The binder covers a face of the DUF306 domain-containing protein from Aureimonas frigidaquae that is built from strands and bordered by loops, with a largely nonpolar patch beside a polar, charged one.

Target sequence: MALTLGLAAPLPALAQDGDTSGAAAPVGAWLVQTIEGAPTDAGVETTLVITPGGRASGTGGCNRFNAEAMIDGEQIHFGQAMATRMACQEAAMRQEAGFFAALSNITAWRVLEDGRLELTDAVGQAVLTLTRGQSA

The starting design, a 116-residue nanobody: QVQLQESGGGLVQAGGSLRLSCAASGNTSGIDAMGWYRQAPGKEREFVAGIFEGLTLYADSVKGRFTISRDNAKNTVYLQMNSLKPEDTAVYYCAADDGDSFTDYWGQGTQVTVSS

The predicted pose of the binder on its target:
Amino acid sequence: MALTLGLAAPLPALAQDGDTSGAAAPVGAWLVQTIEGAPTDAGVETTLVITPGGRASGTGGCNRFNAEAMIDGEQIHFGQAMATRMACQEAAMRQEAGFFAALSNITAWRVLEDGRLELTDAVGQAVLTLTRGQSA
Amino acid sequence: QVQLQESGGGLVQAGGSLRLSCAASGNTSGIDAMGWYRQAPGKEREFVAGIFEGLTLYADSVKGRFTISRDNAKNTVYLQMNSLKPEDTAVYYCAADDGDSFTDYWGQGTQVTVSS
């Protein structure tokens, strides 16, 4: 007798068109808090917008970027980021380079109990931790 | 082929308010995210605020003072700037992402000057 004891994985939240609370993870607008476990620098913002159409965009810290975002259930993979080529101070350039490198390691996503998005690698380690944008 | 036009900049005393507007025109059907960046003299351009489908993002330096909003019917994004400080002095640039072409667009910028 196989007992399903209800170890339910959290269901991904579904996108809701036209609702300011309605974008289901991982779709949405996100601020990056940590990259490979390290907090972002004060004053250097890294942002990530993931669209329902399978695109990622934002700023890595200095340059704007775009990439494909391929979402399949709890899996997500990013294509190579295409970015503008501005020069910034070293802290912004290091954070941005770390962010673009981190994108290539991501294979999955989950939502933490506090509502943050966590993007993880193939062994389940957090690659990015992100906070959701506020409802307008 | 998207054009972004900012307006609403000017000179204001510290503690004051300004409202910036950015109108998008041209082939806007692929625009999904819009936002504001700023560049102060001698500094690099930095993120200020962004909006995507009713979700808003803010740089820490402007949270609680600035509000981004969007009128989708007019393809216009706004930045309400309250409690302005001299360090908010910058050229403010509108930006838009066209997800269909993976292209970023920038406006020409509007100057905001906050006197102490």

All structures and binding effects are predicted by computation, and none is measured. Numbering is sequential along each chain and follows no antibody scheme.

Initially, binder CDR2 residues F52, L55 and L57 lie over target G28, A29, W30 and V49, while the CDR2 backbone hydrogen-bonds to target Q134 and A136. In CDR3, D97 and D104 form salt bridges with target R64, and F102 rests against target R55 and N66. Each variant is made from and compared with the best design so far, called the current lead.

G54D with D97E is predicted to impair binding severely. No reliable binding mode emerges, so new contacts cannot be assigned. The longer glutamate may disturb the links from binder D97 to target S57 and R64, although neither edit is tested alone.

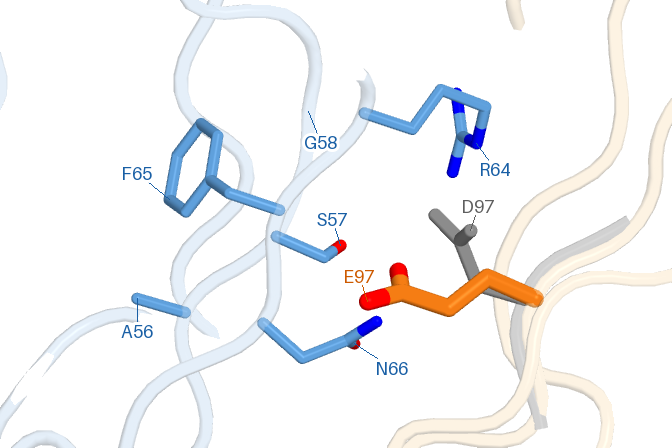
D97E, overlaid on the earlier pose near target S57 and R64, with the old side chain gray, the new one orange and target residues blue. Only one of the repeated predictions is pictured each time, with dashes for its possible hydrogen bonds; a bond that most other predictions lack is treated as absent in the text.

With G99A and F102K, predicted binding is greatly reduced. Binder A99 trades a backbone hydrogen bond to target R55 for packing, and K102 replaces broad aromatic contact with a salt bridge to target E68. Binder D32 also pairs with target R55, but the new charge pairs apparently cannot cover the losses.

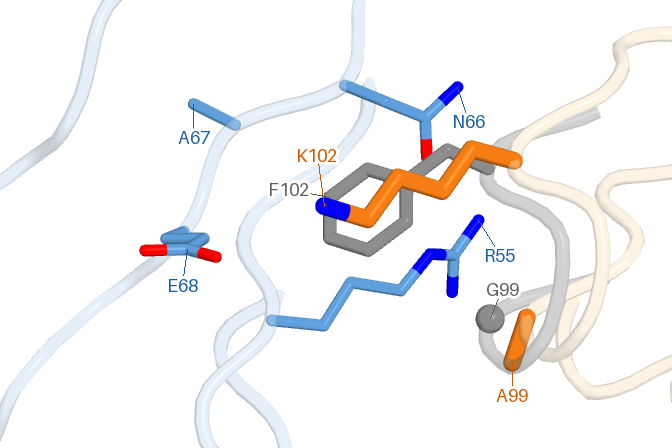
F102K and G99A beside target R55, N66, A67 and E68.

The variant combining D97P, G99N and F102S underperforms badly in silico. Its placement on the target is uncertain. It removes both a carboxylate that engages target R64 and a ring that covers target N66, and either loss could matter.

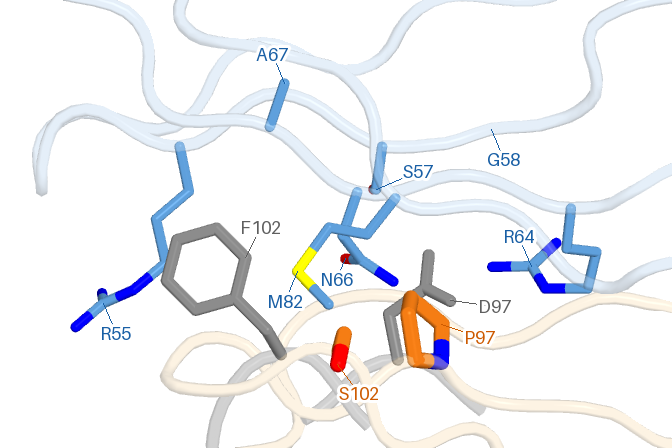
F102S and D97P, overlaid on the earlier pose near target R55, S57, R64 and N66.

L55W with T56V is predicted to improve binding and becomes the current lead. Binder W55 keeps target G28, leaves A29 and reaches S21 and R132. Binder V56 lacks threonine's hydrogen-bonding hydroxyl, but retains the backbone bond to target Q134 and now packs against that residue, as does binder Y58. Target R55 gains a salt bridge from binder D32 and loses its bond to binder G99. The two edits' contributions are not separated.

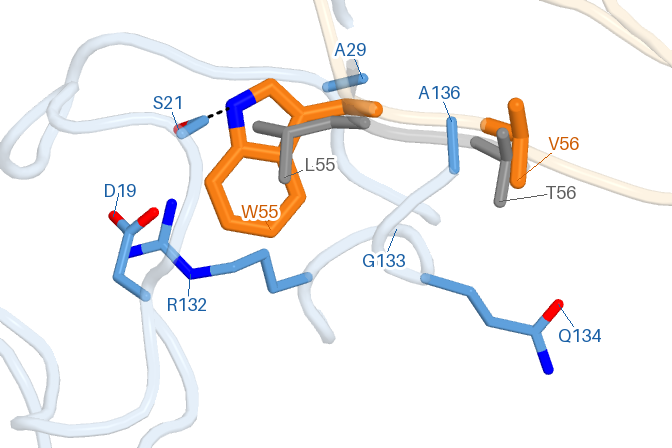
L55W and T56V among target S21, A29, R132, Q134 and A136.

A variant carrying V56Q and L57V is predicted to bind far more weakly. No dependable complex is obtained. Valine may be too short to replace binder L57 against target A29, W30 and T47, and polar glutamine may fit less well against target A136.

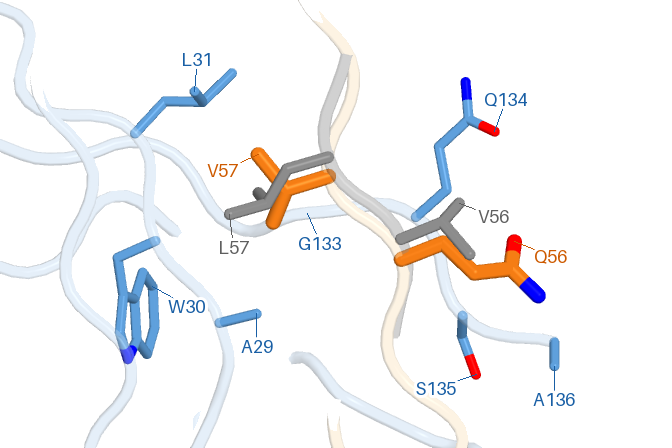
L57V and V56Q near target A29, W30, Q134 and A136.

After E53L and G54D, predicted binding is essentially unchanged, and the current lead stays. Binder E53 only grazes target P52, and leucine finds no lasting partner. Binder D54 keeps the backbone bond to target A136 and touches target S21. Elsewhere, binder W55 gains target V27, while binder D97 loses a salt bridge to target R55, so small changes may cancel.

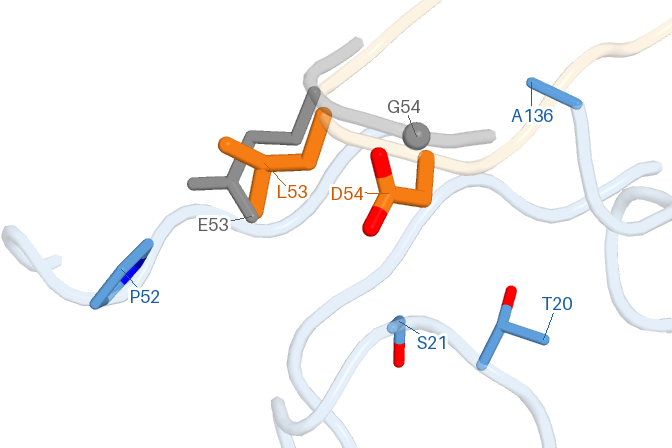
G54D and E53L near target S21, P52 and A136.

Y58R and D97S together are predicted to diminish binding sharply. The model cannot place this variant with confidence. Serine cannot reproduce the salt bridges from binder D97 to target R55 and R64, a plausible cause, though replacing the tyrosine against target Q134 may contribute.

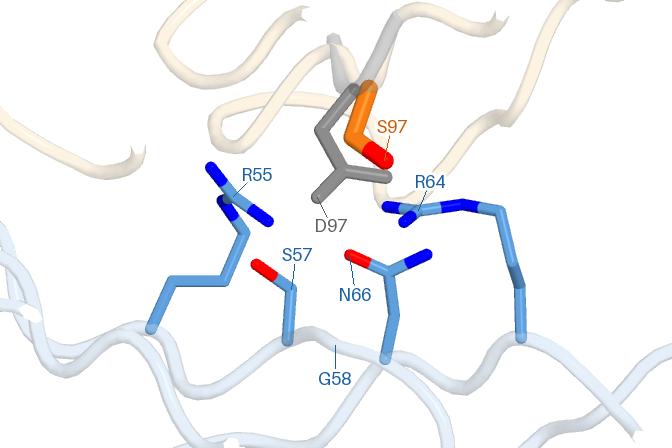
D97S, overlaid on the earlier pose near target R55, S57 and R64.

The combination of E53L, G54D and W55L outperforms the current lead in silico, and all three edits are carried forward. Binder L53 only brushes target A23, D54 preserves the backbone bond to target A136, and L55 returns to target G28 and A29. Because the first two edits are neutral without W55L, leucine appears preferable to tryptophan in this background, perhaps fitting these small residues more closely. This hints that the earlier gain comes from T56V.

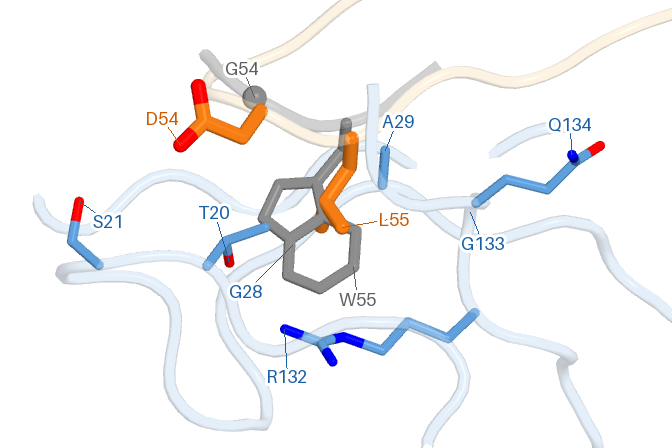
W55L and G54D beside target S21, G28, A29 and R132.

Y58M, D98G and G99T leave predicted binding about the same and are not kept. All three original residues make only marginal contact. Binder M58 has no stable partner, G98 adds a backbone hydrogen bond to target R55, and T99 merely skims that arginine. Binder D32 gains packing with target T51 as V56 loses it with target Q134. The edited positions seem peripheral.

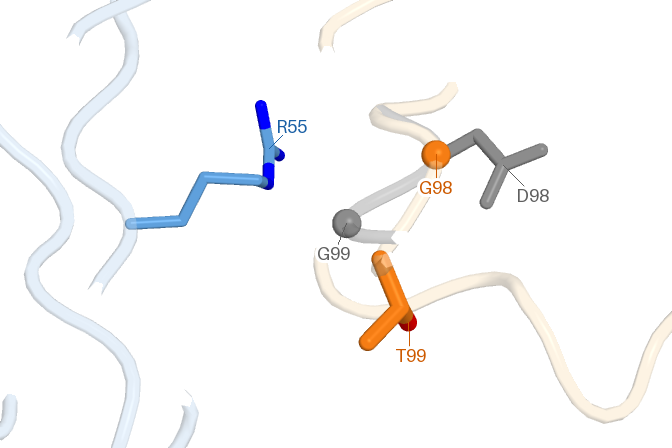
G99T and D98G next to target R55.

For D32M with V56T, predicted binding is much reduced. No trustworthy pose results. Methionine cannot form the salt bridge to target R55, and threonine returns a hydroxyl to the place where valine meets target Q134 and A136. Since the starting design accommodates threonine, methionine may be the larger problem, but it is not isolated.

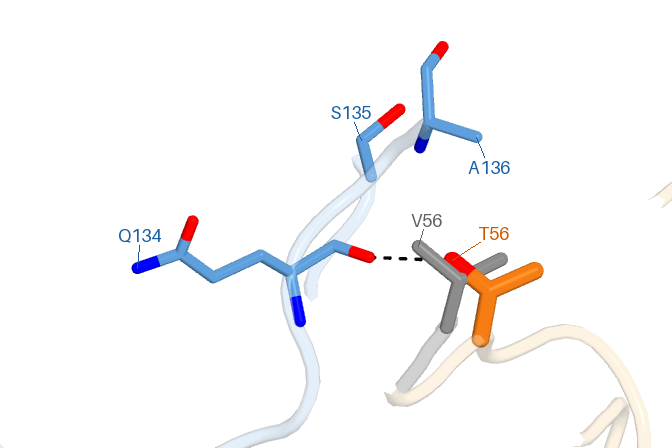
V56T beside target Q134, S135 and A136.

Pairing F52P with F102W is predicted to impair binding markedly. Binder F52 spans target G28, V49, I50 and T51, whereas proline reaches only target A29 and V49. Binder W102 keeps the phenylalanine's partners and adds target M82, and binder L53 gains target V49. Lost coverage at position 52 is the likelier cause, though the bulkier tryptophan may also carry a cost.

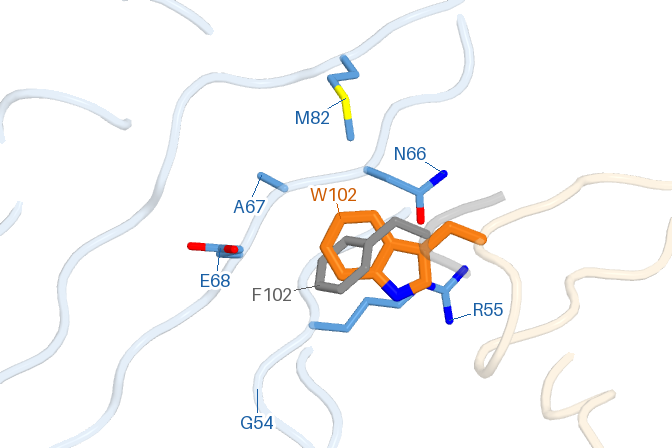
F102W among target R55, N66, A67, E68 and M82.

With V56H, D98Y and D104Y, the nanobody is predicted to bind much more weakly. Its orientation is unresolved. Tyrosine removes the charge by which binder D104 pairs with target R64, and larger side chains at binder positions 56 and 98 could crowd the interface.

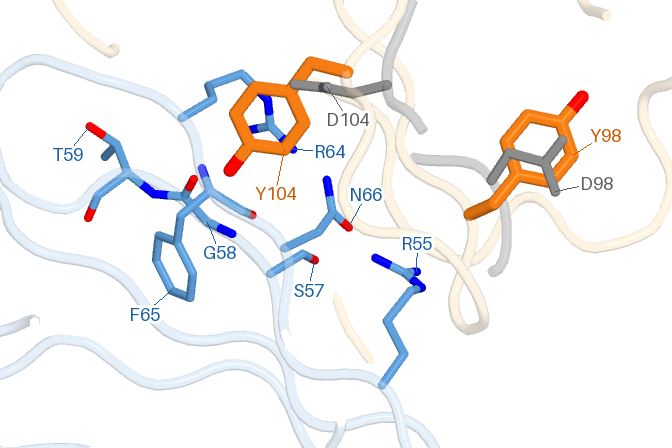
D104Y and D98Y, overlaid on the earlier pose near target R55, R64 and N66.

L57F plus D97E underperforms by a wide margin in silico. No credible arrangement is found. Both variants containing D97E fare this way, suggesting that side-chain length matters near target S57 and R64. Phenylalanine may also be too bulky for the leucine's place against target A29, W30 and T47.

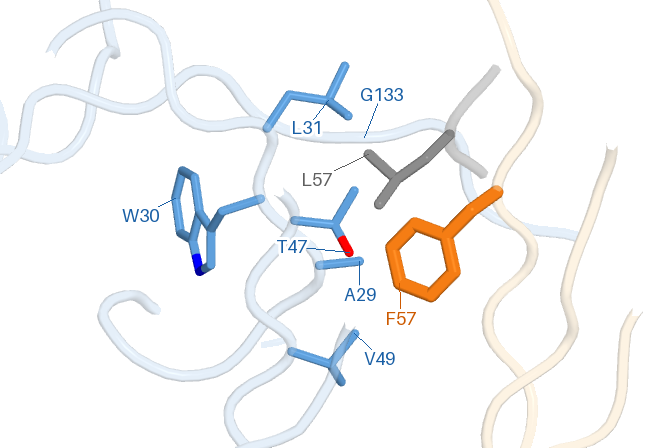
L57F near target A29, W30, L31 and T47.

A33K with A95S is predicted to diminish binding greatly. The modelled complex is too uncertain to supply contacts. Binder A33 sits against target V49, where a long, charged lysine is probably hard to accommodate, while A95 has only glancing contact with target R64.

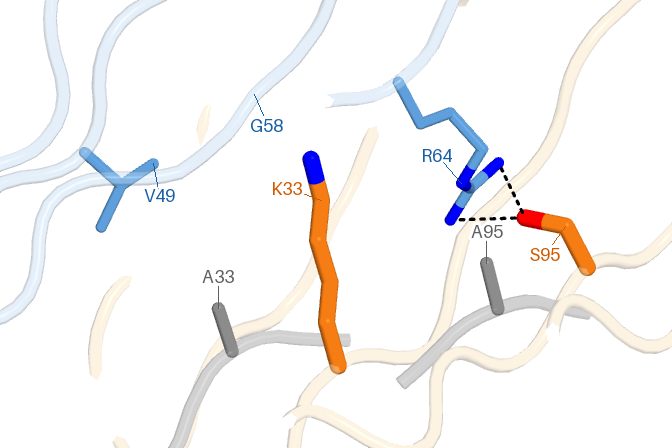
A33K and A95S near target V49, G58 and R64.

Predicted binding is strongly reduced by F52E and G99H. Binder E52 keeps target V49 and hydrogen-bonds to target S57, but abandons the ring's other partners, while H99 leans on target R55. The nanobody shifts: binder D97 gains packing with target R64, but contacts from binder E44, L57 and D60 to target C88, W30 and E45, respectively, disappear. As with proline, losing the ring at position 52 probably costs nonpolar coverage.

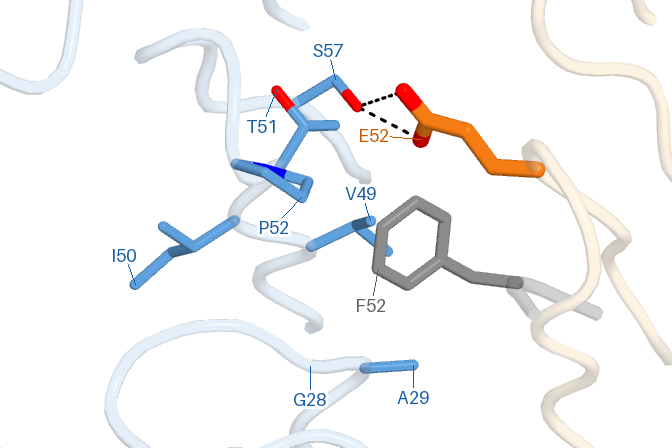
F52E among target G28, V49, T51 and S57.

D32Y with D54H is predicted to boost binding, and both edits enter the current lead. Binder Y32 gives up the salt bridge to target R55, instead packing against target V49, T51 and R55 and hydrogen-bonding to target S57. Binder H54 keeps the backbone bond to target A136. Binder F52 and A95 gain packing with target A29 and R64, respectively, while F102 loses target E68. Tyrosine's ring and hydroxyl plausibly suit this mixed surface, though histidine may contribute.

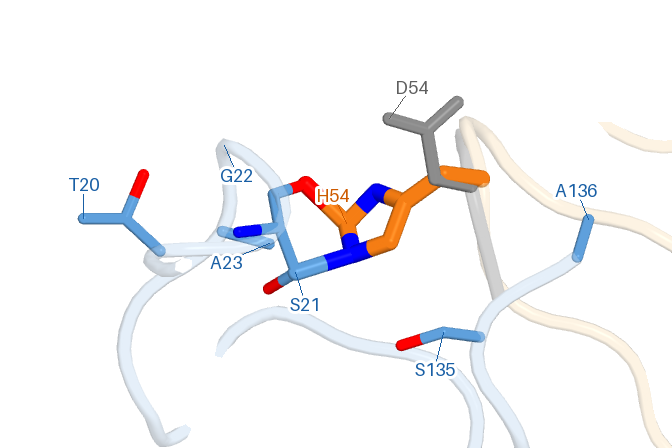
D54H near target S21, A23, S135 and A136.

The best design overall carries D32Y, E53L, G54H and T56V relative to the start. It is predicted to bind far more tightly than the starting nanobody, through a confidently modelled interface.

Final sequence: QVQLQESGGGLVQAGGSLRLSCAASGNTSGIYAMGWYRQAPGKEREFVAGIFLHLVLYADSVKGRFTISRDNAKNTVYLQMNSLKPEDTAVYYCAADDGDSFTDYWGQGTQVTVSS

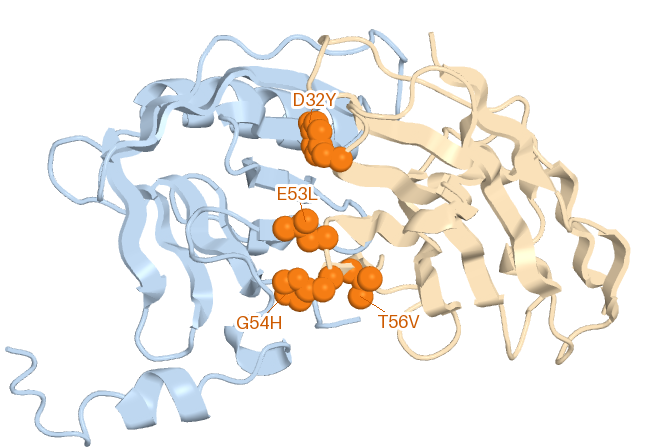
The whole final complex, with the target pale blue, the binder pale orange and side chains that differ from the start as orange spheres.

The predictions favor aromatic and aliphatic coverage of the target's nonpolar patch: binder Y32 and F52 over target V49 and T51, and binder L55 and L57 around target A29. The CDR2 backbone pairs with target Q134 and A136, with valine apparently preferred at binder position 56. On the polar side, they favor short acidic side chains at binder positions 97 and 104 against target R64, and binder F102 across target R55 and N66. Framework residues Y37, E44, F47 and W106 extend the interface but are untested.

Binder positions 53 and 54 tolerate varied chemistry, and 58, 98 and 99 accept some change. Although the edits come in groups, the predictions argue against removing the rings at binder positions 52 and 102, lengthening or neutralizing D97, replacing D104 or L57, or placing a large, charged side chain at position 33.